# A helical minibinder against the Longispora head-to-tail stopper

Target, the head-to-tail stopper from Longispora (possibly a single domain of it): MILPHTLTVHYSEASLDPDGNPVRRPGPVGVDVAAFVQPHRTREAGDGPGSDEQLVAYLDGDAAQLDAWSAAVSDGVRFELLGPAQRHGSPDQTVAYWRVILRRAR

Starting design, a 72-residue minibinder: NPNLEEEDRKAAIAFFENVLKNNQKALARLEAKLEAAREEGDYEAEEELEAQIEIARRNIKEVRSILEELRS

Predicted structure:
């Protein structure tokens, strides 16, 4: 019942850009979380397979802080999140998983 | 390594089977609560429970689709 893969997540944090404006960007510390990571079919029209590498990650445990300004590392490759992790849980809150789409970082 | 992929797939199946089982239990519990709310005329509880039941049914459908893909 434990998801078999490891995803290293870098939760977003508040920061400043070089001009002193507030931004959010991935923090420097990675945290390993149990995951099930699979290739995700791209939906970009006309580009064909592999134009932007995307993964779907299913996560066990609380991923509420994993947002679009966070980053993830899978097998040594860095990915951006295409939105916050979405919770898929029973209404009585006893079992949940989280789902997030990842895109390879430039 | 094909053996690692098969063991990973089996682990994922076990995880999602547990999610399915627990969502099915939650659905059954919610349906019982809905019947009780209808008998008492508690319209606010009825509306909330119907929304929760819809979420449980959607989750069950999604997990079944994931499992079907993993087992294929």
């Amino acid at each position: 019942m434990i998801l078999p893969h490891t995803l290293t997540v870098h939760y977003s944090e508040a920061s400043l850009d070089p001009d002193g404006n507030p931004v959010r960007r991935p923090g420097p510390v990675g945290v390993d979380v149990a995951a099930f990571v699979q290739p995700h079919r791209t939906r970009e029209a006309g580009d064909g397979p592999g134009s932007d590498e995307q993964l779907v990650a299913y996560l066990d445990g609380d991923a509420a802080q994993l947002d679009a300004w966070s980053a993830a590392v899978s097998d040594g490759v860095r990915f951006e999140l295409l939105g916050p992790a979405q919770r898929h849980g029973s209404p009585d809150q006893t079992v949940a998983y989280w789902r997030v789409i990842l895109r390879r970082a430039r | 390594n094909p053996n690692l992929e098969e063991e990973d797939r089996k682990a994922a199946i076990a995880f999602f089977e547990n999610v399915l089982k627990n969502n099915q239990k939650a659905l059954a519990r919610l349906e019982a609560k809905l019947e009780a709310a209808r008998e008492e005329g508690d319209y606010e509880a009825e509306e909330e429970l119907e929304a929760q039941i819809e979420i449980a049914r959607r989750n069950i459908k999604e997990v079944r689709s994931i499992l079907e893909e993993l087992r294929s």

The site combines the target's N-terminal stretch, M1 to H5, a strand surface bearing F36, Y58, D60, V95 and Y97, and a turn running from H88 to T94. Two binder helices lie across it. From helix 1, binder F15 and F16 meet target Y97 and its neighbours, while N23 and L30 reach the turn. From helix 2, binder N59 and E62 hydrogen bond to target G89 and H88, and V63, I66 and L70 rest on the aromatic surface.

All structures and binding effects here are computed, not measured. Each variant is built on and compared with the baseline, the best design up to that point, and every substitution is in the binder.

## N59H/E62N

The binder bearing N59H/E62N is predicted to engage the target about as tightly as the starting design, which remains the baseline. Binder H59 preserves the hydrogen bond to the target's G89 backbone and adds packing against H88 and G89, but the shorter N62 gives up the bond to target H88. Elsewhere, binder N23 bonds to the target's S90 backbone and binder R29 forms a salt bridge with target D92. Gains and losses may cancel.

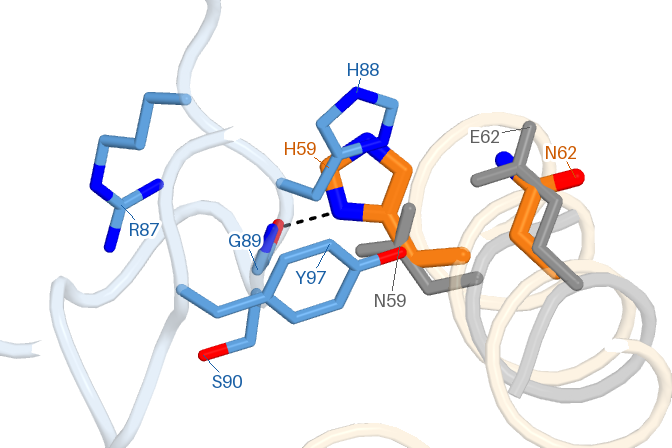
N59H/E62N beside target H88, G89 and Y97, with old side chains in gray, new ones in orange and target residues in blue. In every panel, a dashed line is a polar contact in that particular model; only those that persist from model to model count as bonds in the text.

## N22K/Q52H

After N22K/Q52H, the binder is expected to bind much more tightly, and both substitutions enter the baseline. In helix 1, K22 lies against target V95 as the asparagine did. In helix 2, H52 packs on target P91, which the glutamine only grazed. Binder A26 also reaches target D92, while binder N18 leaves target M1. Lysine's long hydrocarbon stem suits a valine, and a flat ring suits a proline, but the two contributions cannot be separated.

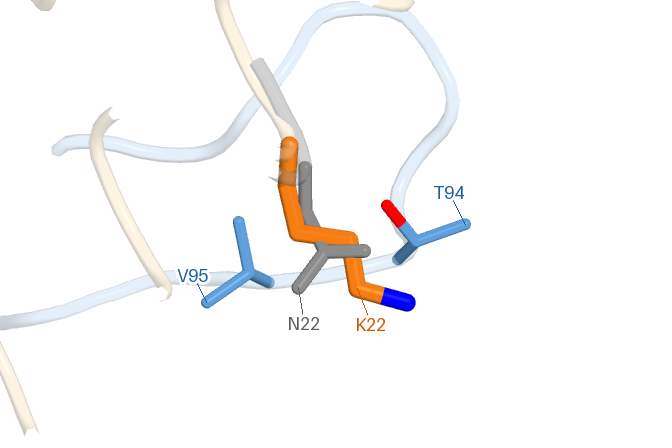
N22K beside target T94 and V95.

## N59H

N59H alone is modelled as an affinity-reducing change and is set aside. The histidine again keeps the bond to the target's G89 backbone and packs against H88 and G89. However, binder N23 and A26 lose their contacts with target S90 and D92. The larger ring may fit locally at the cost of unseating helix 1 from the same turn.

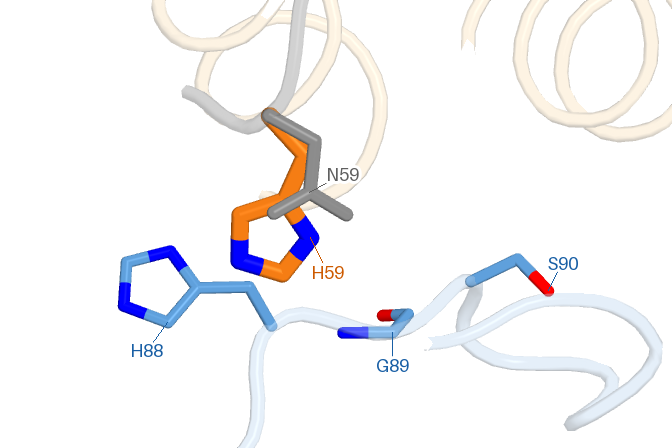
N59H beside target H88, G89 and S90.

## N18Y/A26E

Against the baseline, N18Y/A26E is predicted to bind far more weakly. Binder N18 only brushed target V95, whereas Y18 bonds to the target's I2 backbone and packs on L3, P4 and F36. These contacts come with a shifted pose, in which binder V19, N23 and L30 lose target V95, S90 and P91. Binder E26 finds no stable partner where alanine touched target D92, possibly because like charges repel. New contacts at one residue can thus accompany a poorer interface overall.

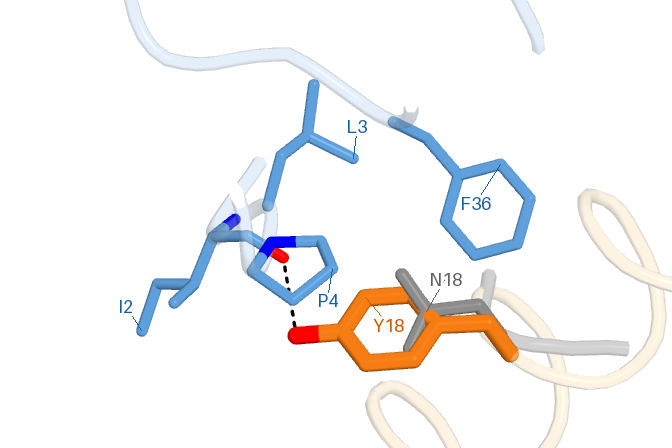
N18Y beside target I2, L3, P4 and F36, with the old binder superimposed on the new pose.

## E62Q/V63I

The binder bearing E62Q/V63I engages the target much less tightly in the prediction, so the baseline stands. In helix 2, the neutral Q62 hydrogen bonds to target Y97, where the glutamate bonded to H88. Binder I63 packs on the same tyrosine, as the valine did. These modest differences do not explain so large an effect.

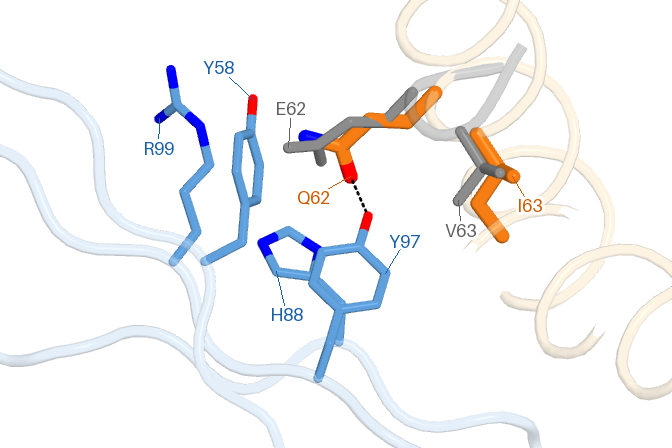
E62Q/V63I beside target Y58, H88, Y97 and R99.

## A26R/L70W

After A26R/L70W, predicted binding is far looser, and the pair is dropped. Previously binder A26 touched target D92 and binder L70 rested on target F36, at opposite ends of the site. The variant cannot be placed on the target with confidence. Arginine near an aspartate and tryptophan near a phenylalanine seem chemically plausible, but either may be too bulky here.

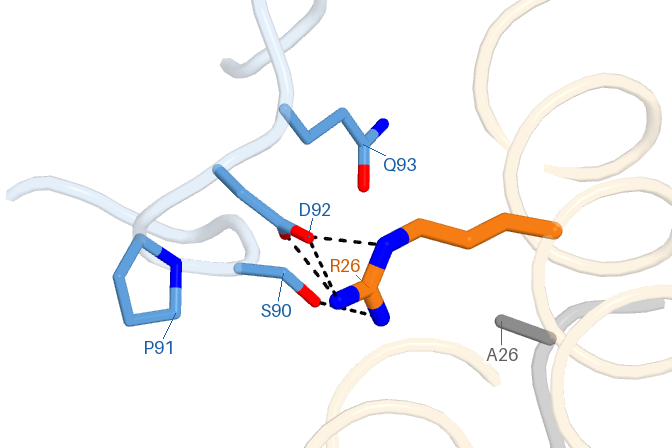
A26R beside target S90, P91, D92 and Q93.

## F15Y

F15Y is computed to be an affinity-enhancing change and joins the baseline. In helix 1, the phenylalanine packed against target M1, L3, D60 and Y97. The tyrosine retains M1 and L3, exchanges the Y97 contact for I2, and hydrogen bonds to D60 and the A96 backbone. Binder N18 and I66 also gain contacts with target M1 and Y97, respectively. As the only chemical difference is a hydroxyl, the likely lesson is that this partly greasy pocket has polar groups available to a ring with a polar tip.

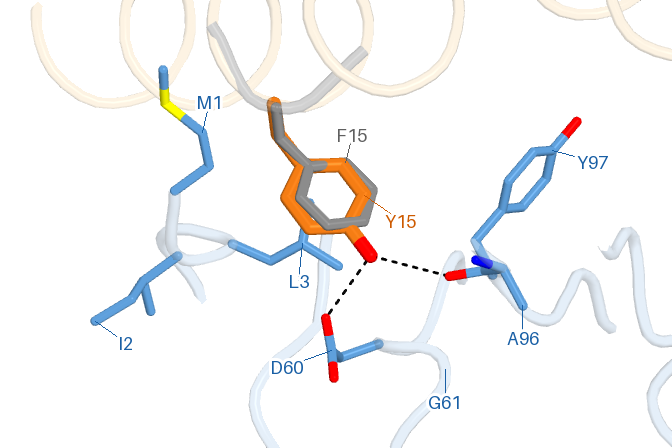
F15Y among target M1, I2, L3, D60, A96 and Y97.

## Y15D

Compared with the baseline, Y15D is predicted to bind far more weakly, and tyrosine stays. No reliable bound arrangement emerges. Aspartate lacks the ring that covered target M1, I2 and L3, and it would bring a negative charge toward target D60. Polarity alone therefore seems insufficient for this pocket.

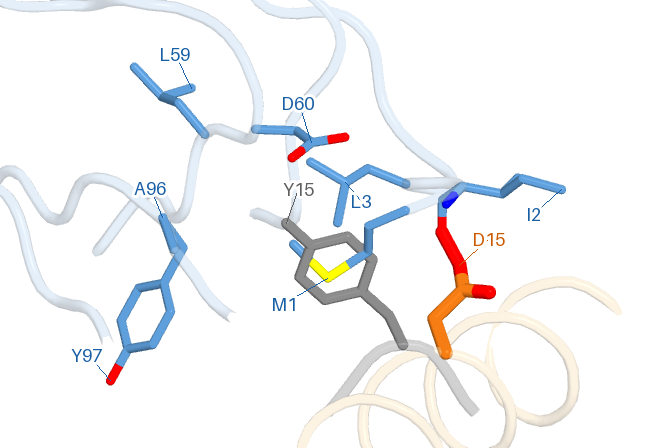
Y15D with target M1, I2, L3, D60 and A96.

## A11I/N18H

The binder bearing A11I/N18H is expected to engage the target less tightly than the baseline, which is kept. Binder I11 touches target P4 just as alanine did, so its bulk brings no new partner. Binder H18 leaves target M1 and only skims V95. Binder Y15 and V19 also lose target I2 and V95, suggesting that helix 1 sits less snugly.

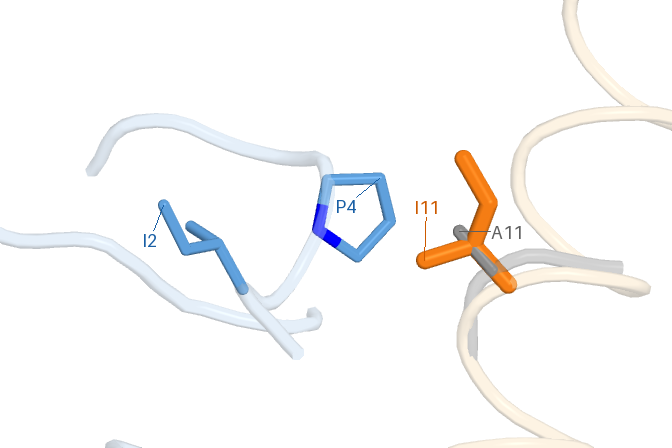
A11I beside target I2 and P4.

## F16I/N23L

After F16I/N23L, the binder is predicted to bind much more loosely, and neither substitution is retained. Binder F16 had packed on target Y58 and Y97, and binder N23 on target S90, but the variant's placement is too uncertain to assign contacts. A branched isoleucine may be a poor replacement for a broad ring against tyrosines, although the leucine could also contribute.

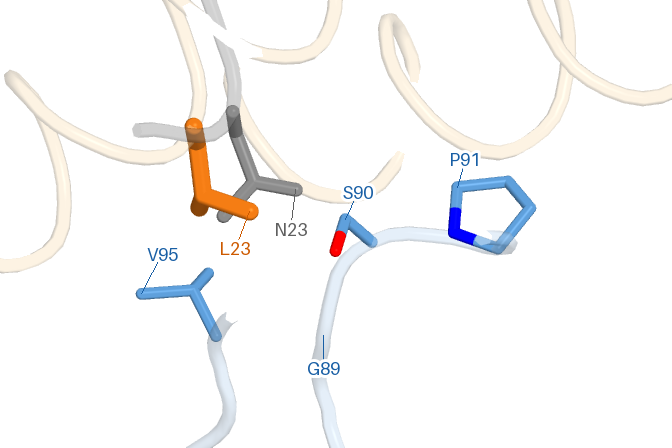
N23L with target G89, S90, P91 and V95.

## N59H revisited

On the baseline that now includes Y15, N59H is modelled as a strongly affinity-reducing change. The histidine packs on target H88 but this time loses the hydrogen bond to the G89 backbone. Along helix 2, binder I55 and I66 also part from target P91 and Y97. The cost of histidine appears to depend on the surrounding sequence, and the compact asparagine stays.

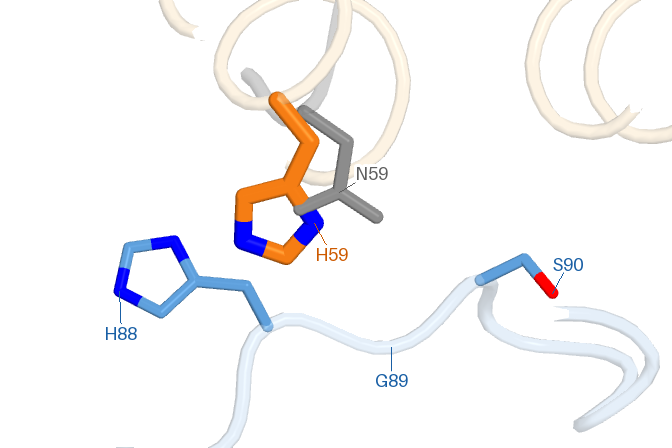
N59H beside target H88, G89 and S90.

## A14P/L70V

Set against the baseline, A14P/L70V binds more weakly in the prediction and is not kept. Binder P14, like alanine, hardly reaches target M1, and binder V70 still touches target F36. Despite gains elsewhere, including binder F16 on target F36, the neighbouring Y15 loses its contact with target I2 and its bond to the A96 backbone. Binder I66 also leaves target Y97. Proline breaks helical hydrogen bonding and may misalign the tyrosine, though the smaller valine could share the cost.

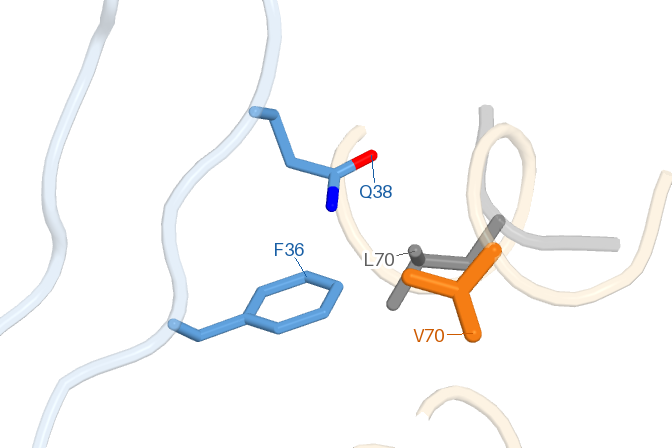
L70V beside target F36 and Q38.

## N23F/E62N

The binder bearing N23F/E62N is predicted to engage the target more tightly and becomes the baseline. Where binder N23 touched only target S90, the phenylalanine spans G89, S90, V95 and Y97. Binder position 62 makes only glancing contact with target H88 and Y97, both before and after. Binder R29 gains a hydrogen bond to target T94, while binder V19 loses target V95 and Y97, and binder Y15 loses its bond to the target's A96 backbone. The ring plausibly fills space between turn and strand, but its effect is not isolated from E62N.

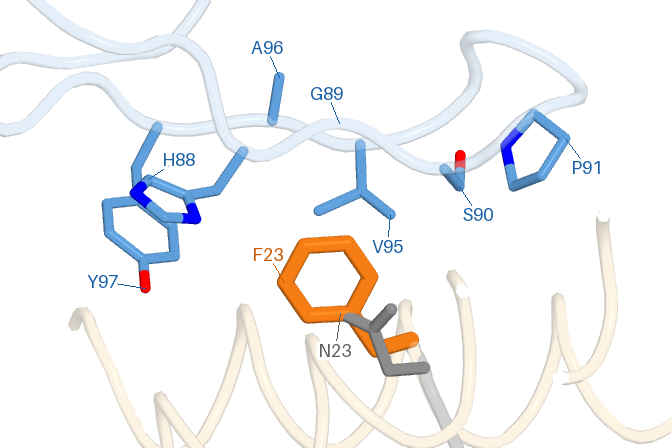
N23F among target G89, S90, V95 and Y97.

## A11V/L30F

After A11V/L30F, the binder likely binds as before, and the baseline is unchanged. Binder V11 keeps the contact with target P4. Binder F30 covers target P91, as leucine did, and extends to D92, while binder V19 regains target V95. The added bulk seems to be tolerated at these outlying positions without a net benefit.

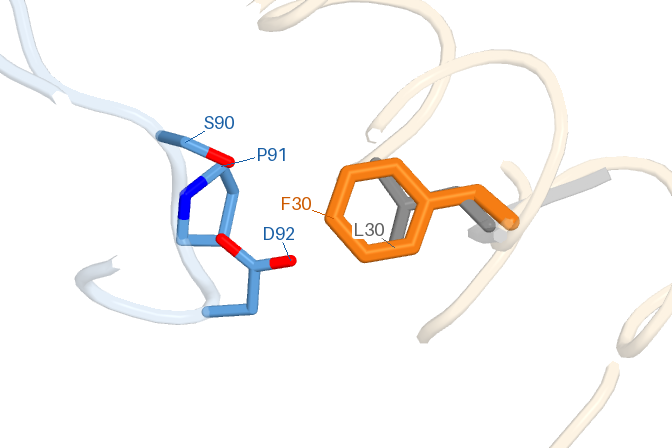
L30F beside target S90, P91 and D92.

## L70M

L70M is computed to be an affinity-neutral change, so leucine remains. Near the end of helix 2, methionine packs on target F36 just as leucine did, and binder A12 picks up target P4. The target's phenylalanine apparently accepts either of these similarly sized hydrophobic side chains.

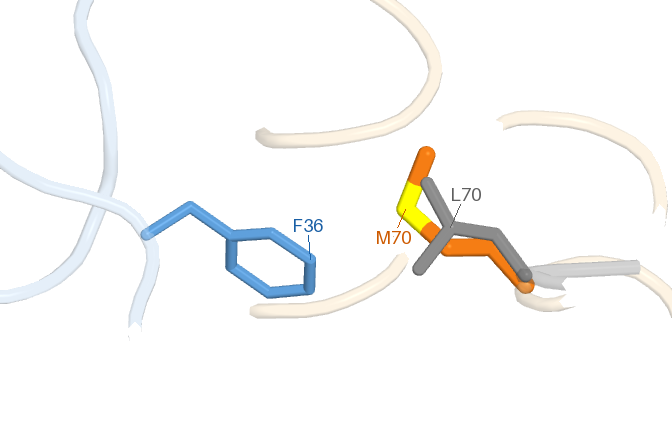
L70M beside target F36.

## D8L/R29H

Relative to the baseline, D8L/R29H is predicted to bind more weakly and is set aside. Binder L8 keeps the contact with target P4 but loses the aspartate's packing and hydrogen bond with H5. Binder H29 has no lasting partner, whereas arginine formed a salt bridge with target D92 and a hydrogen bond to T94. A new contact between binder A12 and target P4 does not compensate. The loss probably reflects the removal of polar anchors from both ends of helix 1, in unknown shares.

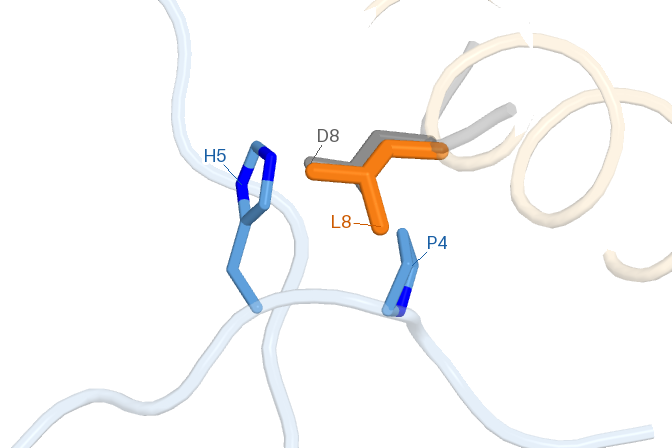
D8L beside target P4 and H5.

## F23T/I55L

The binder bearing F23T/I55L is expected to engage the target far less tightly, and the baseline holds. The small T23 only brushes target S90, P91 and V95, giving up the phenylalanine's broad coverage. Binder L55 loses the isoleucine's contact with target P91, as does the nearby binder H52, and binder R29 loses its bond to target T94. Binder V19 regains target V95 and Y97, and binder Y15 recovers its bond to the target's A96 backbone while packing less against D60. These returns apparently cannot offset both helices loosening from the turn.

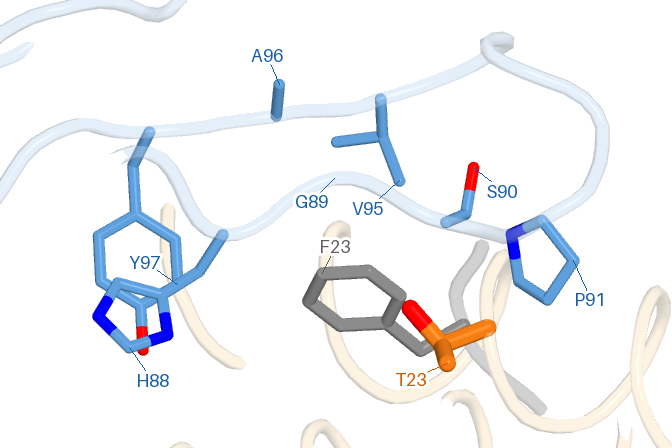
F23T with target G89, S90, P91, V95 and Y97.

## What this target wants from a binder

The best design overall carries F15Y/N22K/N23F/Q52H/E62N. It is predicted to bind much more tightly than the starting design, with a confidently modelled interface.

Final sequence: NPNLEEEDRKAAIAYFENVLKKFQKALARLEAKLEAAREEGDYEAEEELEAHIEIARRNIKNVRSILEELRS

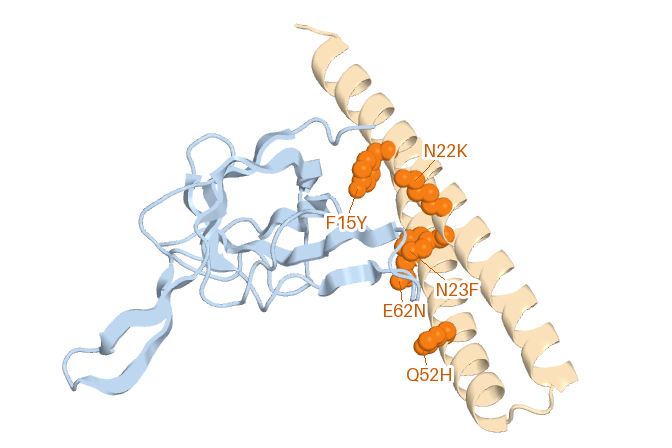
The whole final complex, with the target in pale blue, the binder in pale orange and side chains that differ from the start as orange spheres.

The predictions favor an aromatic centre on helix 1. The clearest case is binder position 15, where tyrosine covers target M1 and L3 while offering a hydroxyl to D60. Phenylalanines at binder positions 16 and 23 are also favored, one against target Y58 and Y97 and the other between G89, S90, V95 and Y97, although that evidence comes from paired substitutions.

Around this centre, the favored design surrounds target P91 with binder L30, H52 and I55, and lays binder K22 against target V95. Medium-sized hydrophobic residues at binder positions 63, 66 and 70 cover the target's aromatic surface, with leucine or methionine serving at 70. Polar residues meet specific partners: binder D8 with target H5, binder R29 with target D92 and T94, and binder N59 with the target's G89 backbone.

The predictions disfavor aspartate at binder position 15 and histidine at 59. Less directly, they argue against proline at 14, rings at 18, long charged side chains at 26 and the E62Q/V63I pair, while extra bulk at 11 and 30 offers no evident gain. Overall they favor side chains that match the local chemistry while leaving both helices seated on the target's turn.